# Side-chain swaps in a minibinder against flavodoxin

Our target is flavodoxin from Pseudomonadota: MKIAIVFGSTTRYTEMVADKIASRPGFENADLIDVEDMNFASLTDYNLLIFGIPTWDYGEPPSSWQDVWDELDQFDFSGQLCAFYGLGDQSGYARWFVDAMGILHDKIAAKGAIVIGEWSTAGYQFDSDKALTKDKKNFVGLAIDDVNQQALTDERIARWCSHLNSLISATNKFERPDGKNKHCRDR

We start from this 63-residue minibinder: QEEEEIEELIEKFEKMLEKAKDPKEREELQEIFHEILNDPDENDDDIIIFLKQFIRIFKRFLQ

Structure prediction before any mutation:
């Protein structure tokens, strides 16, 4: 299983989360890619892409992600497993909490990505819905709030990674059999 | 309430397994599903979210 963690780091916090994810069982060999250095042609080499993004201003993606926005529009994510994490401040910016994660998710999902890593809204208090699933019941990715809930971050990352690892392990068993698996035949 | 939703997801998973004709594939899916349901670190909300994603992904691979 090849994993890439692509983060837009305007401060160290988004990169620090990537480092914490890469410290988890099953993620030790993940490639950590600053979005400013991202080579889109290489993304097809990965079985899972994890995208990390802080929310700026009034819910906007940071400039590092904006600089590659047009290339994201041109890339085909069909069949690609993608997961998201976002950083925000649910109290100080309740109306825009992790909105940039939702915006990035929608762009990549519109290009055919298979999104995993949806996350419960339990334990959060906020007033926005851009980072929620269509039914508004869950976040589309892992929501991290180091401003108000820093003590919960490590546990949230560990549990989220455990969920991803189980899904990835199952996918590996079906995509990498000895060639006799009918589920994966003829492709 | 969550228990009821989990039961519905188990039924959906079992129906999905009937489409998987390879006995090894079926056994591996059942092991993973069992591990998720019995993970002592998971609360019901997280189990429900995970099961929905699990079913969505493997439904694609089984079709």
């Amino acid at each position: 299983m090849k994993i890439a963690i692509v983060f837009g780091s305007t401060t160290r916090y988004t990169e620090m989360v990537a480092d914490k994810i890469a410290s988890r069982p099953g993620f030790e060999n993940a490639d950590l890619i600053d979005v400013e250095d991202m080579n889109f042609a290489s993304l097809t080499d990965y079985n899972l892409l994890i995208f990390g993004i802080p929310t700026w201003d009034y819910g906007e993606p940071p400039s590092s992600w904006q600089d590659v926005w047009d290339e994201l529009d041109q890339f085909d994510f069909s069949g690609q497993l993608c997961a998201f994490y976002g950083l925000g401040d649910q109290s100080g910016y309740a109306r825009w909490f992790v909105d940039a994660m939702g915006i990035l998710h929608d762009k990549i999902a519109a290009k055919g990505a298979i999104v995993i890593g949806e996350w419960s809204t339990a334990g959060y208090q906020f007033d926005s819905d851009k980072a929620l699933t269509k039914d508004k019941k869950n976040f589309v990715g892992l929501a991290i709030d180091d401003v108000n809930q820093q003590a919960l971050t490590d546990e949230r990352i560990a549990r989220w990674c455990s969920h991803l690892n189980s899904l990835i392990s199952a996918t590996n068993k079906f995509e990498r059999p000895d060639g006799k698996n009918k589920h994966c035949r003829d492709r | 309430q969550e228990e009821e939703e989990i039961e519905e997801l188990i039924e959906k998973f079992e129906k999905m397994l009937e489409k998987a004709k390879d006995p090894k594939e079926r056994e591996e899916l059942q092991e993973i599903f069992h591990e998720i349901l019995n993970d002592p670190d998971e609360n019901d909300d997280d189990i429900i979210i995970f099961l929905k994603q699990f079913i969505r992904i493997f439904k694609r691979f089984l079709q």

Every structure and every effect on binding here is computed rather than measured.

1. We begin with D41W+Q53L, which puts hydrophobic side chains in a binder loop and in helix 3. The starting design, our baseline, has no reliable docked position, so we cannot say what the old residues touch. Once the swaps are introduced, the design becomes a weaker binder in the prediction. It too lacks a reliable pose, leaving no contacts to explain the result.

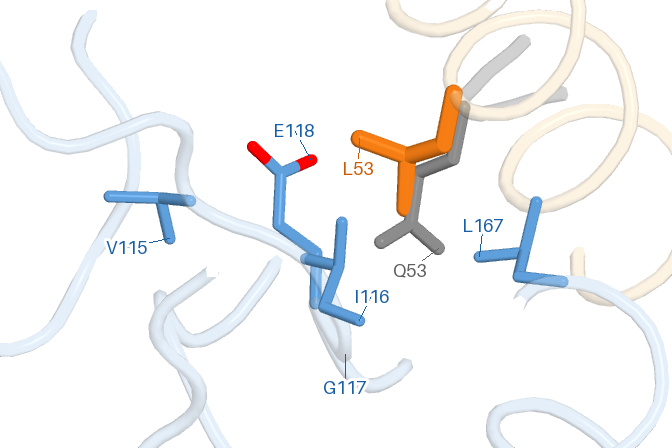
Q53L near target V115 to E118 and L167, with the old side chain in gray, the new one in orange and target residues in blue. The close-ups each come from a single predicted structure, whose polar contacts are dashed; the text follows the consensus of the predictions, so the two can differ.

2. E28D+Q53R+R60Y shortens an acid in helix 2 and, in helix 3, adds one arginine and trades another for tyrosine. Again, the old residues have no contacts we can trust. The prediction classes this variant as affinity-reducing. Its placement stays uncertain, so the cause is unclear, and we keep the starting design.

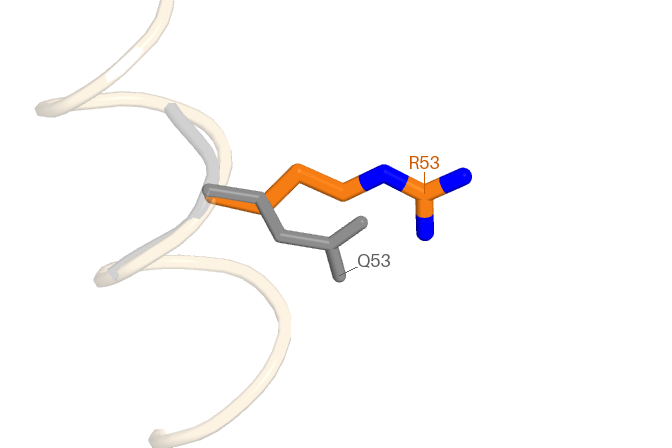
Q53R, with the old binder laid onto the new pose and no target residue near enough to draw.

3. E25T+F50V+Q53N makes three side chains smaller, one in helix 2 and two in helix 3, none with an established partner. This one goes down as a predicted improvement and becomes the baseline. We now have a credible interface. Binder T25 rests against target F174, and binder V50 against target H163 and L167. Binder N53 touches target E118 and L167, and hydrogen-bonds to the E118 side chain and the backbone of G117 and E118. Smaller side chains may let the binder settle against the target's helix and neighboring strand, but no single swap can take the credit.

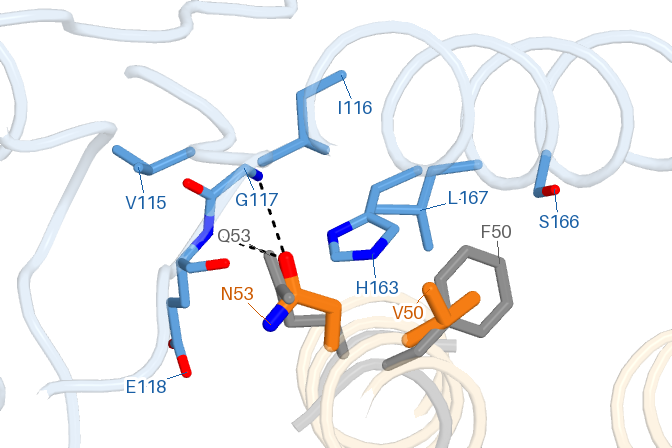
Q53N and F50V, with target V115 to E118, H163, S166 and L167.

4. E35Q+R60N replaces two charges with amides. Binder E35, in helix 2, forms a salt bridge with target K173, while binder R60 hydrogen-bonds to the backbone of target A113. The way I read the prediction, this is a loss for binding. Neither new residue keeps a steady contact. Glutamine lacks the charge for the bridge, and asparagine probably lacks the reach for the backbone, so either could be responsible.

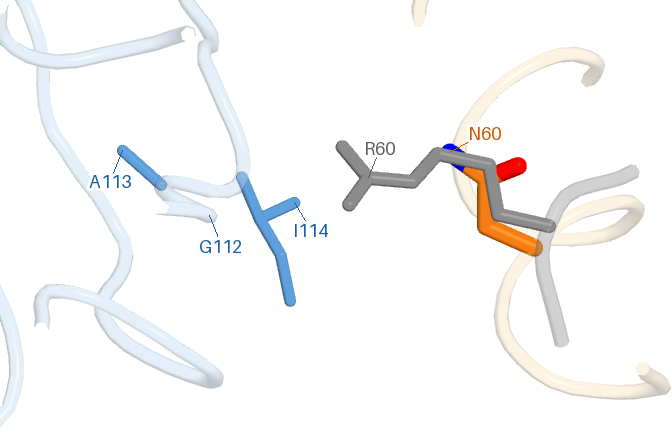
R60N beside target G112, A113 and I114.

5. E28N+E31V removes two acids from helix 2. Binder E28 only grazes target K173 and F174, and E31 has no lasting partner. Predicted affinity after these swaps stands far below that of the baseline. The binder no longer docks convincingly, which such sparse contacts do not explain. Perhaps the helix suffers, since asparagine and valine both favor helices less than glutamate does.

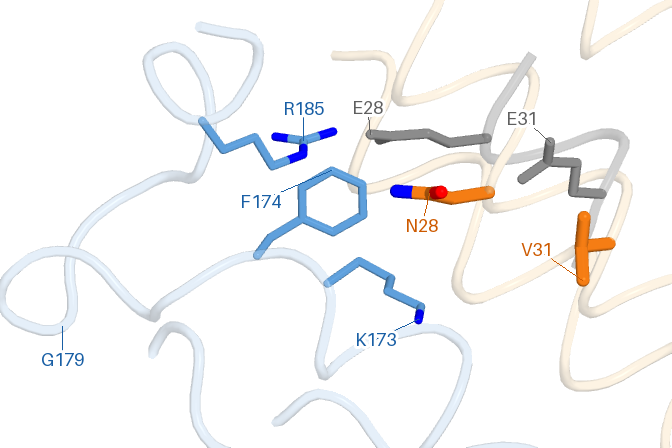
E28N and E31V, with target K173, F174, G179 and R185.

6. E28F+F58Y+F61T changes that same lightly touching E28 and two aromatics in helix 3. Binder F58 lies against target A170, T171 and F174, and binder F61 against target I114 and F174. Assessed for binding to the target, the variant is predicted to bind far less strongly than the baseline. No dependable pose remains. Adding a hydroxyl to one ring and removing the other may spoil the hydrophobic packing around target F174, though E28F could also contribute.

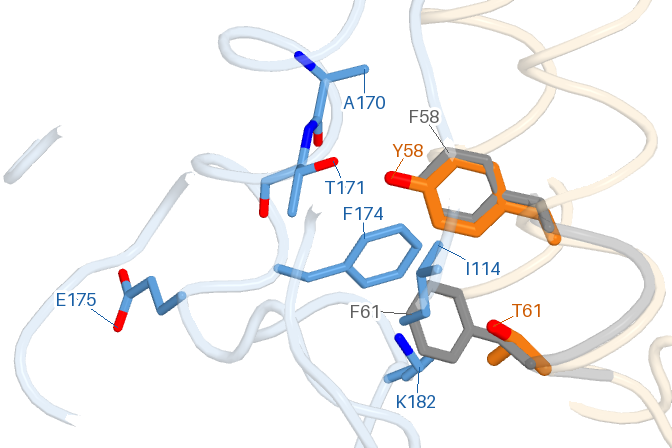
F58Y and F61T near target I114, A170, T171 and F174.

7. N53G+F61L removes the binder side chain that hydrogen-bonds to target G117 and E118, and shrinks the one touching target I114 and F174. With both in place, the modelled binder is neither appreciably tighter nor weaker. G53 just brushes target I116 and L167, and L61 has no steady contact. Elsewhere some contacts go, but binder K52 gains a salt bridge to target D135 and binder I57 reaches target L81. Those gains may offset the losses. The baseline stays.

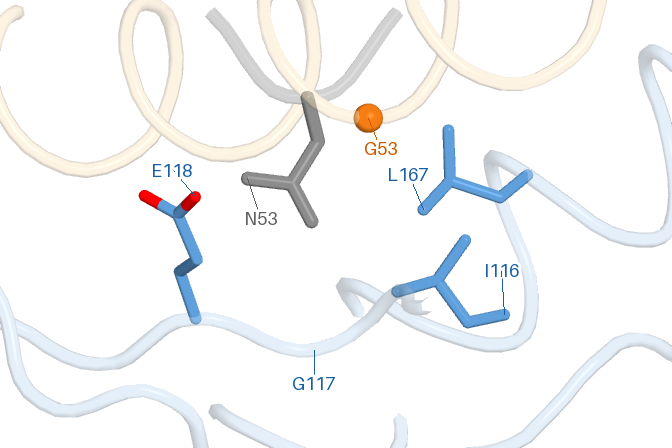
N53G, with target I116, G117, E118 and L167.

8. R60P+F61W alters neighbors near the end of helix 3, where R60 bonds to the backbone of target A113 and F61 touches target I114 and F174. The computed classification is affinity-reducing. P60 makes no lasting contact, and W61 keeps only F174. Proline cannot donate arginine's hydrogen bond and may distort the helix, although we cannot separate its effect from that of the larger ring.

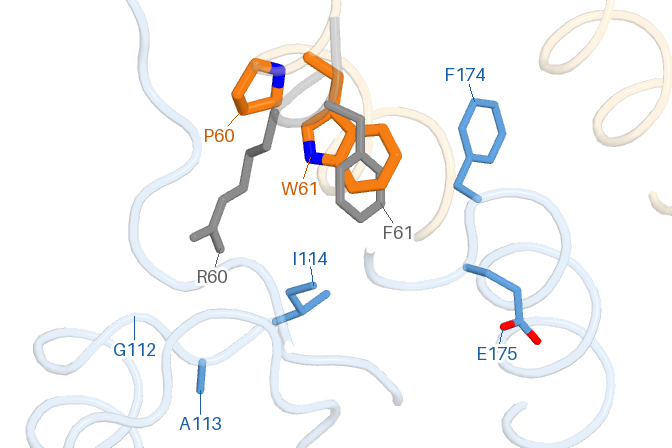
F61W and R60P, with target G112 to I114, F174 and E175.

9. V50N+K52I+F58R lies entirely in helix 3. V50 sits against target H163 and L167, K52 skims target N138, and F58 covers target A170, T171 and F174. We enter this as a large predicted regression from the baseline. The binder loses its defined position. A likely reason is that a polar amide and a charged arginine are poorly suited to these largely nonpolar patches.

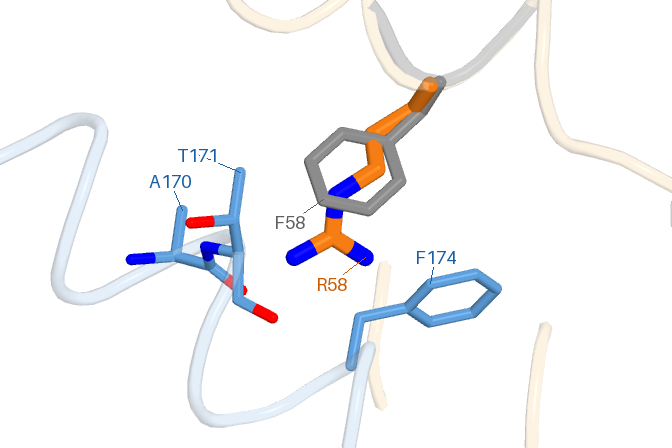
F58R near target A170, T171 and F174, with the variant laid onto the earlier design's pose.

10. T25L+D46Y enlarges two binder residues. T25 touches target F174, while D46, in helix 3, forms a salt bridge with target R159 and both touches and hydrogen-bonds to target H163. As I see it, the prediction is a heavy loss for binding. There is no trustworthy pose to inspect. Tyrosine gives up the charge and may be too bulky here, or leucine may crowd F174.

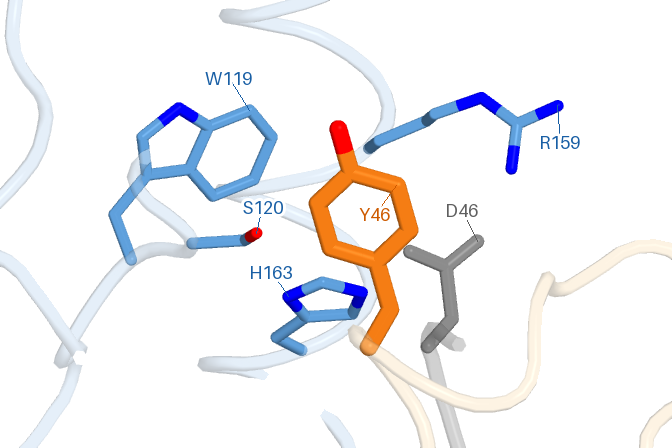
D46Y among target W119, S120, R159 and H163.

11. L29F+E42F introduces two phenylalanines. Binder L29, in helix 2, leans on target F174, and loop residue E42 hydrogen-bonds to target S162. Computed affinity afterward stands about level with the baseline. F29 still meets F174, and F42 lies across target S162, H163 and S166, but binder F58 loses target A170 and T171. Packing gained in one place seems to be paid for in another, and neither swap is kept.

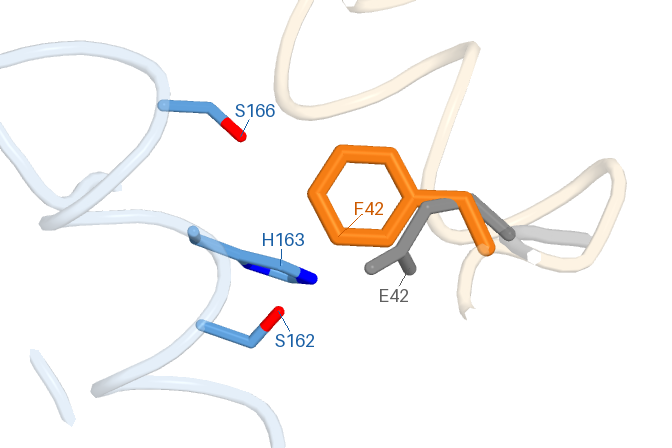
E42F beside target S162, H163 and S166.

12. D46Q+F58V neutralizes the binder acid that engages target R159 and H163, and replaces the ring over target A170, T171 and F174. When binding is assessed, this variant is predicted to bind far more strongly, and it becomes the baseline. The pose shifts. Q46 nestles against target W119, S120 and H163 and hydrogen-bonds to the S120 backbone, while V58 retains F174. In helix 2, binder E28, L29 and I32 gain packing against target K173, A170 and S169, respectively. The salt bridges from binder positions 35 and 46 disappear, so a closer fit plausibly outweighs them. Unlike tyrosine or arginine, valine makes position 58 small and nonpolar, which may make room for helix 2, but neither swap is tested alone.

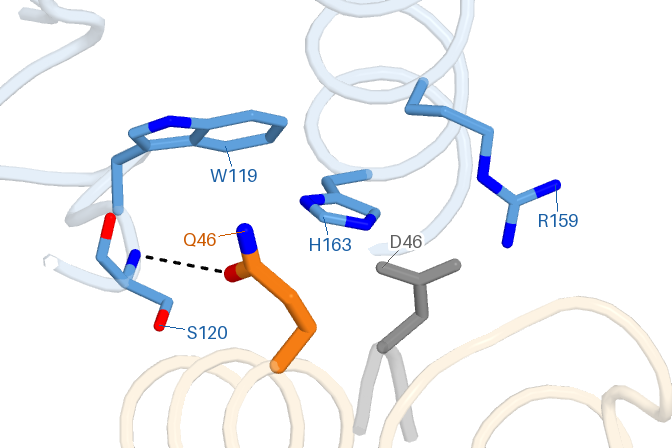
D46Q, with target W119, S120, R159 and H163.

13. Q46E+L51A+F61I makes three changes in helix 3. Q46 contacts target W119, S120 and H163, L51 has no steady target partner, and F61 now touches target T171 and F174. Once these swaps are made, the binder is expected to be weaker. E46 pairs with target R159 and keeps H163 but leaves W119 and S120. I61 touches only F174, A51 stays out of contact, and helix 2 loses its recently gained packing. The charge may draw position 46 toward R159 at the expense of the wider fit.

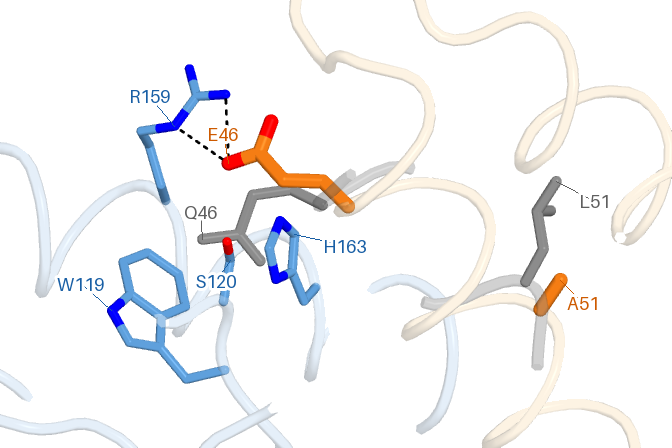
Q46E and L51A, with target W119, S120, R159 and H163.

14. Q46E+N53S changes the same glutamine along with binder N53, which currently touches target I116 and L167 and bonds to the G117 backbone. This variant falls in the predicted affinity-reducing class. E46 again trades W119 and S120 for R159, binder D45 loses its bond to target S120, and S53 retains only L167. Seeing the same trade twice suggests that glutamine suits position 46 better, perhaps because its amide can donate a hydrogen bond where glutamate cannot. Both variants carry other swaps, however.

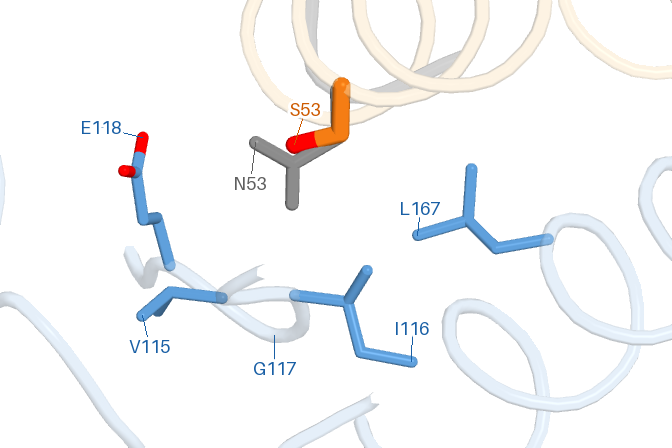
N53S beside target V115 to E118 and L167.

15. L29A+D45N trims the binder leucine that now spans target A170, K173 and F174, and neutralizes the helix 3 aspartate bonded to target S120. The entry here is a large computed step back from the baseline. N45 preserves the hydrogen bond, but A29 reaches only F174. Binder I32 and L62 also lose target S169 and F174, respectively. I suspect the missing hydrophobic bulk at position 29, though the lost charge could matter too.

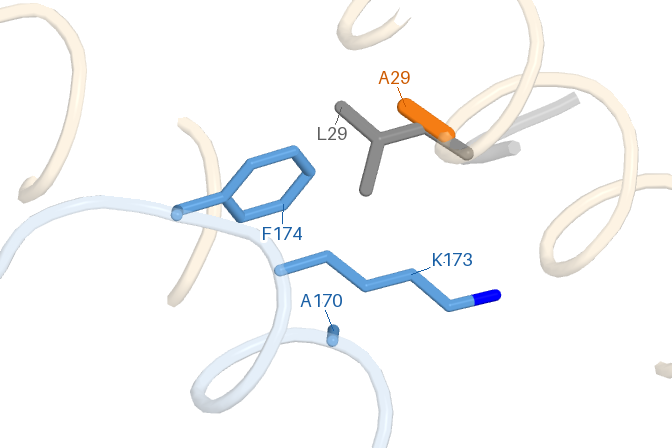
L29A, with target A170, K173 and F174.

16. N53A+F61I replaces the binder amide contacting target I116, G117 and L167, and the ring contacting target T171 and F174. To my eye, the prediction is roughly a non-event for binding. A53 keeps L167, I61 meets target A170 and F174, and binder V50 regains L167 as some other packing is lost. As in variant 7, positions 53 and 61 appear to tolerate smaller residues when neighbors compensate. We keep the baseline.

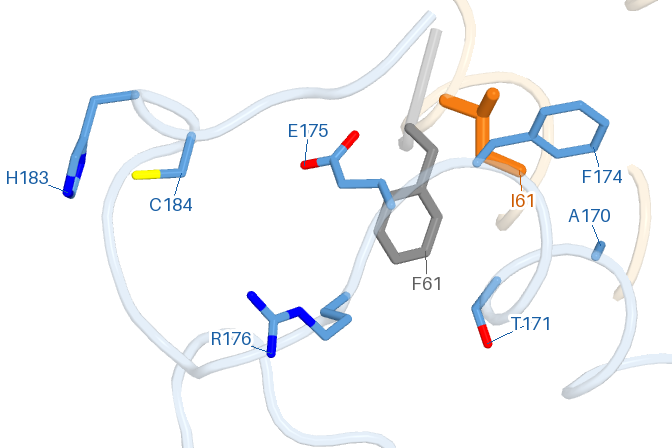
F61I near target A170, T171, F174 and E175.

17. E8A+R60H changes a helix 1 glutamate with no steady target contact and the helix 3 arginine that now lies against target I114. Predicted affinity after these swaps stands far above that of the baseline, and both are kept. H60 still touches I114, and A8 has no steady partner. Meanwhile, binder V50 regains target L167, and binder N53 recovers its hydrogen bonds to the backbone and side chain of target E118. The compact histidine may seat helix 3 better, and alanine may stabilize helix 1, but their contributions cannot be separated.

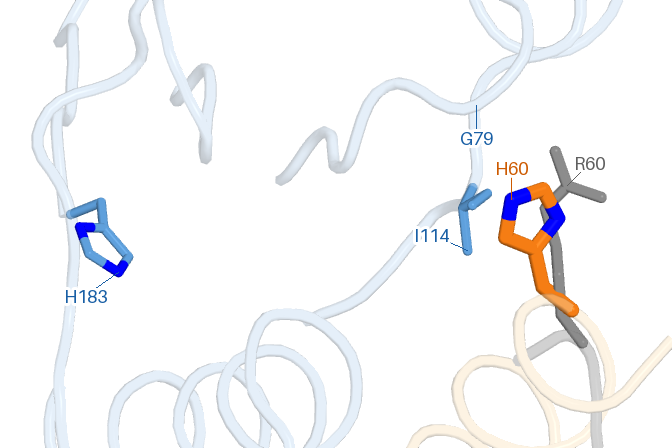
R60H, with target G79, I114 and H183.

The best design overall carries E8A+E25T+D46Q+F50V+Q53N+F58V+R60H. It has a confidently modelled interface and is predicted to bind far better than the start. Here is its sequence: QEEEEIEALIEKFEKMLEKAKDPKTREELQEIFHEILNDPDENDDQIIIVLKNFIRIVKHFLQ

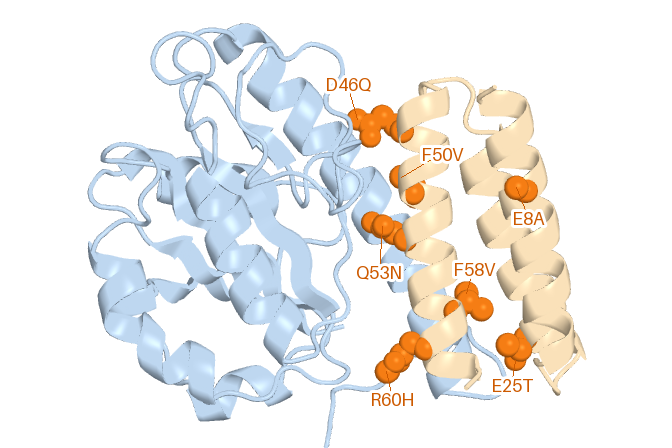
The whole final complex, with the target in pale blue, the binder in pale orange and side chains that differ from the start as orange spheres.

So what does this target want? The predictions favor largely hydrophobic packing along its helix from H163 to F174. Binder V50, F54 and I57 gather around target L167, while binder T25, L29, I32, F61 and L62 cover the stretch from A170 to F174. Position 29 appears to need at least leucine's bulk, whereas the best design has a small, nonpolar valine at both 50 and 58.

Along the target strand from I114 to S120, the predictions favor polar side chains that both pack and hydrogen-bond. Binder Q46 and D45 engage target S120, and the more replaceable N53 engages G117 and E118. Binder I49 and H60 add packing, and salt bridges join binder R56 to target E118 and binder D39 and E42 to target R159.

The predictions argue against an acid or tyrosine at binder position 46, polar replacements at 50 and 58, alanine at 29, and asparagine or proline at 60. They also disfavor exchanging the helix 2 glutamates at 28 and 31 for poor helix formers. Each of these is an inference from combined swaps, but together they suggest that a close fit of both binder helices matters more than any one salt bridge.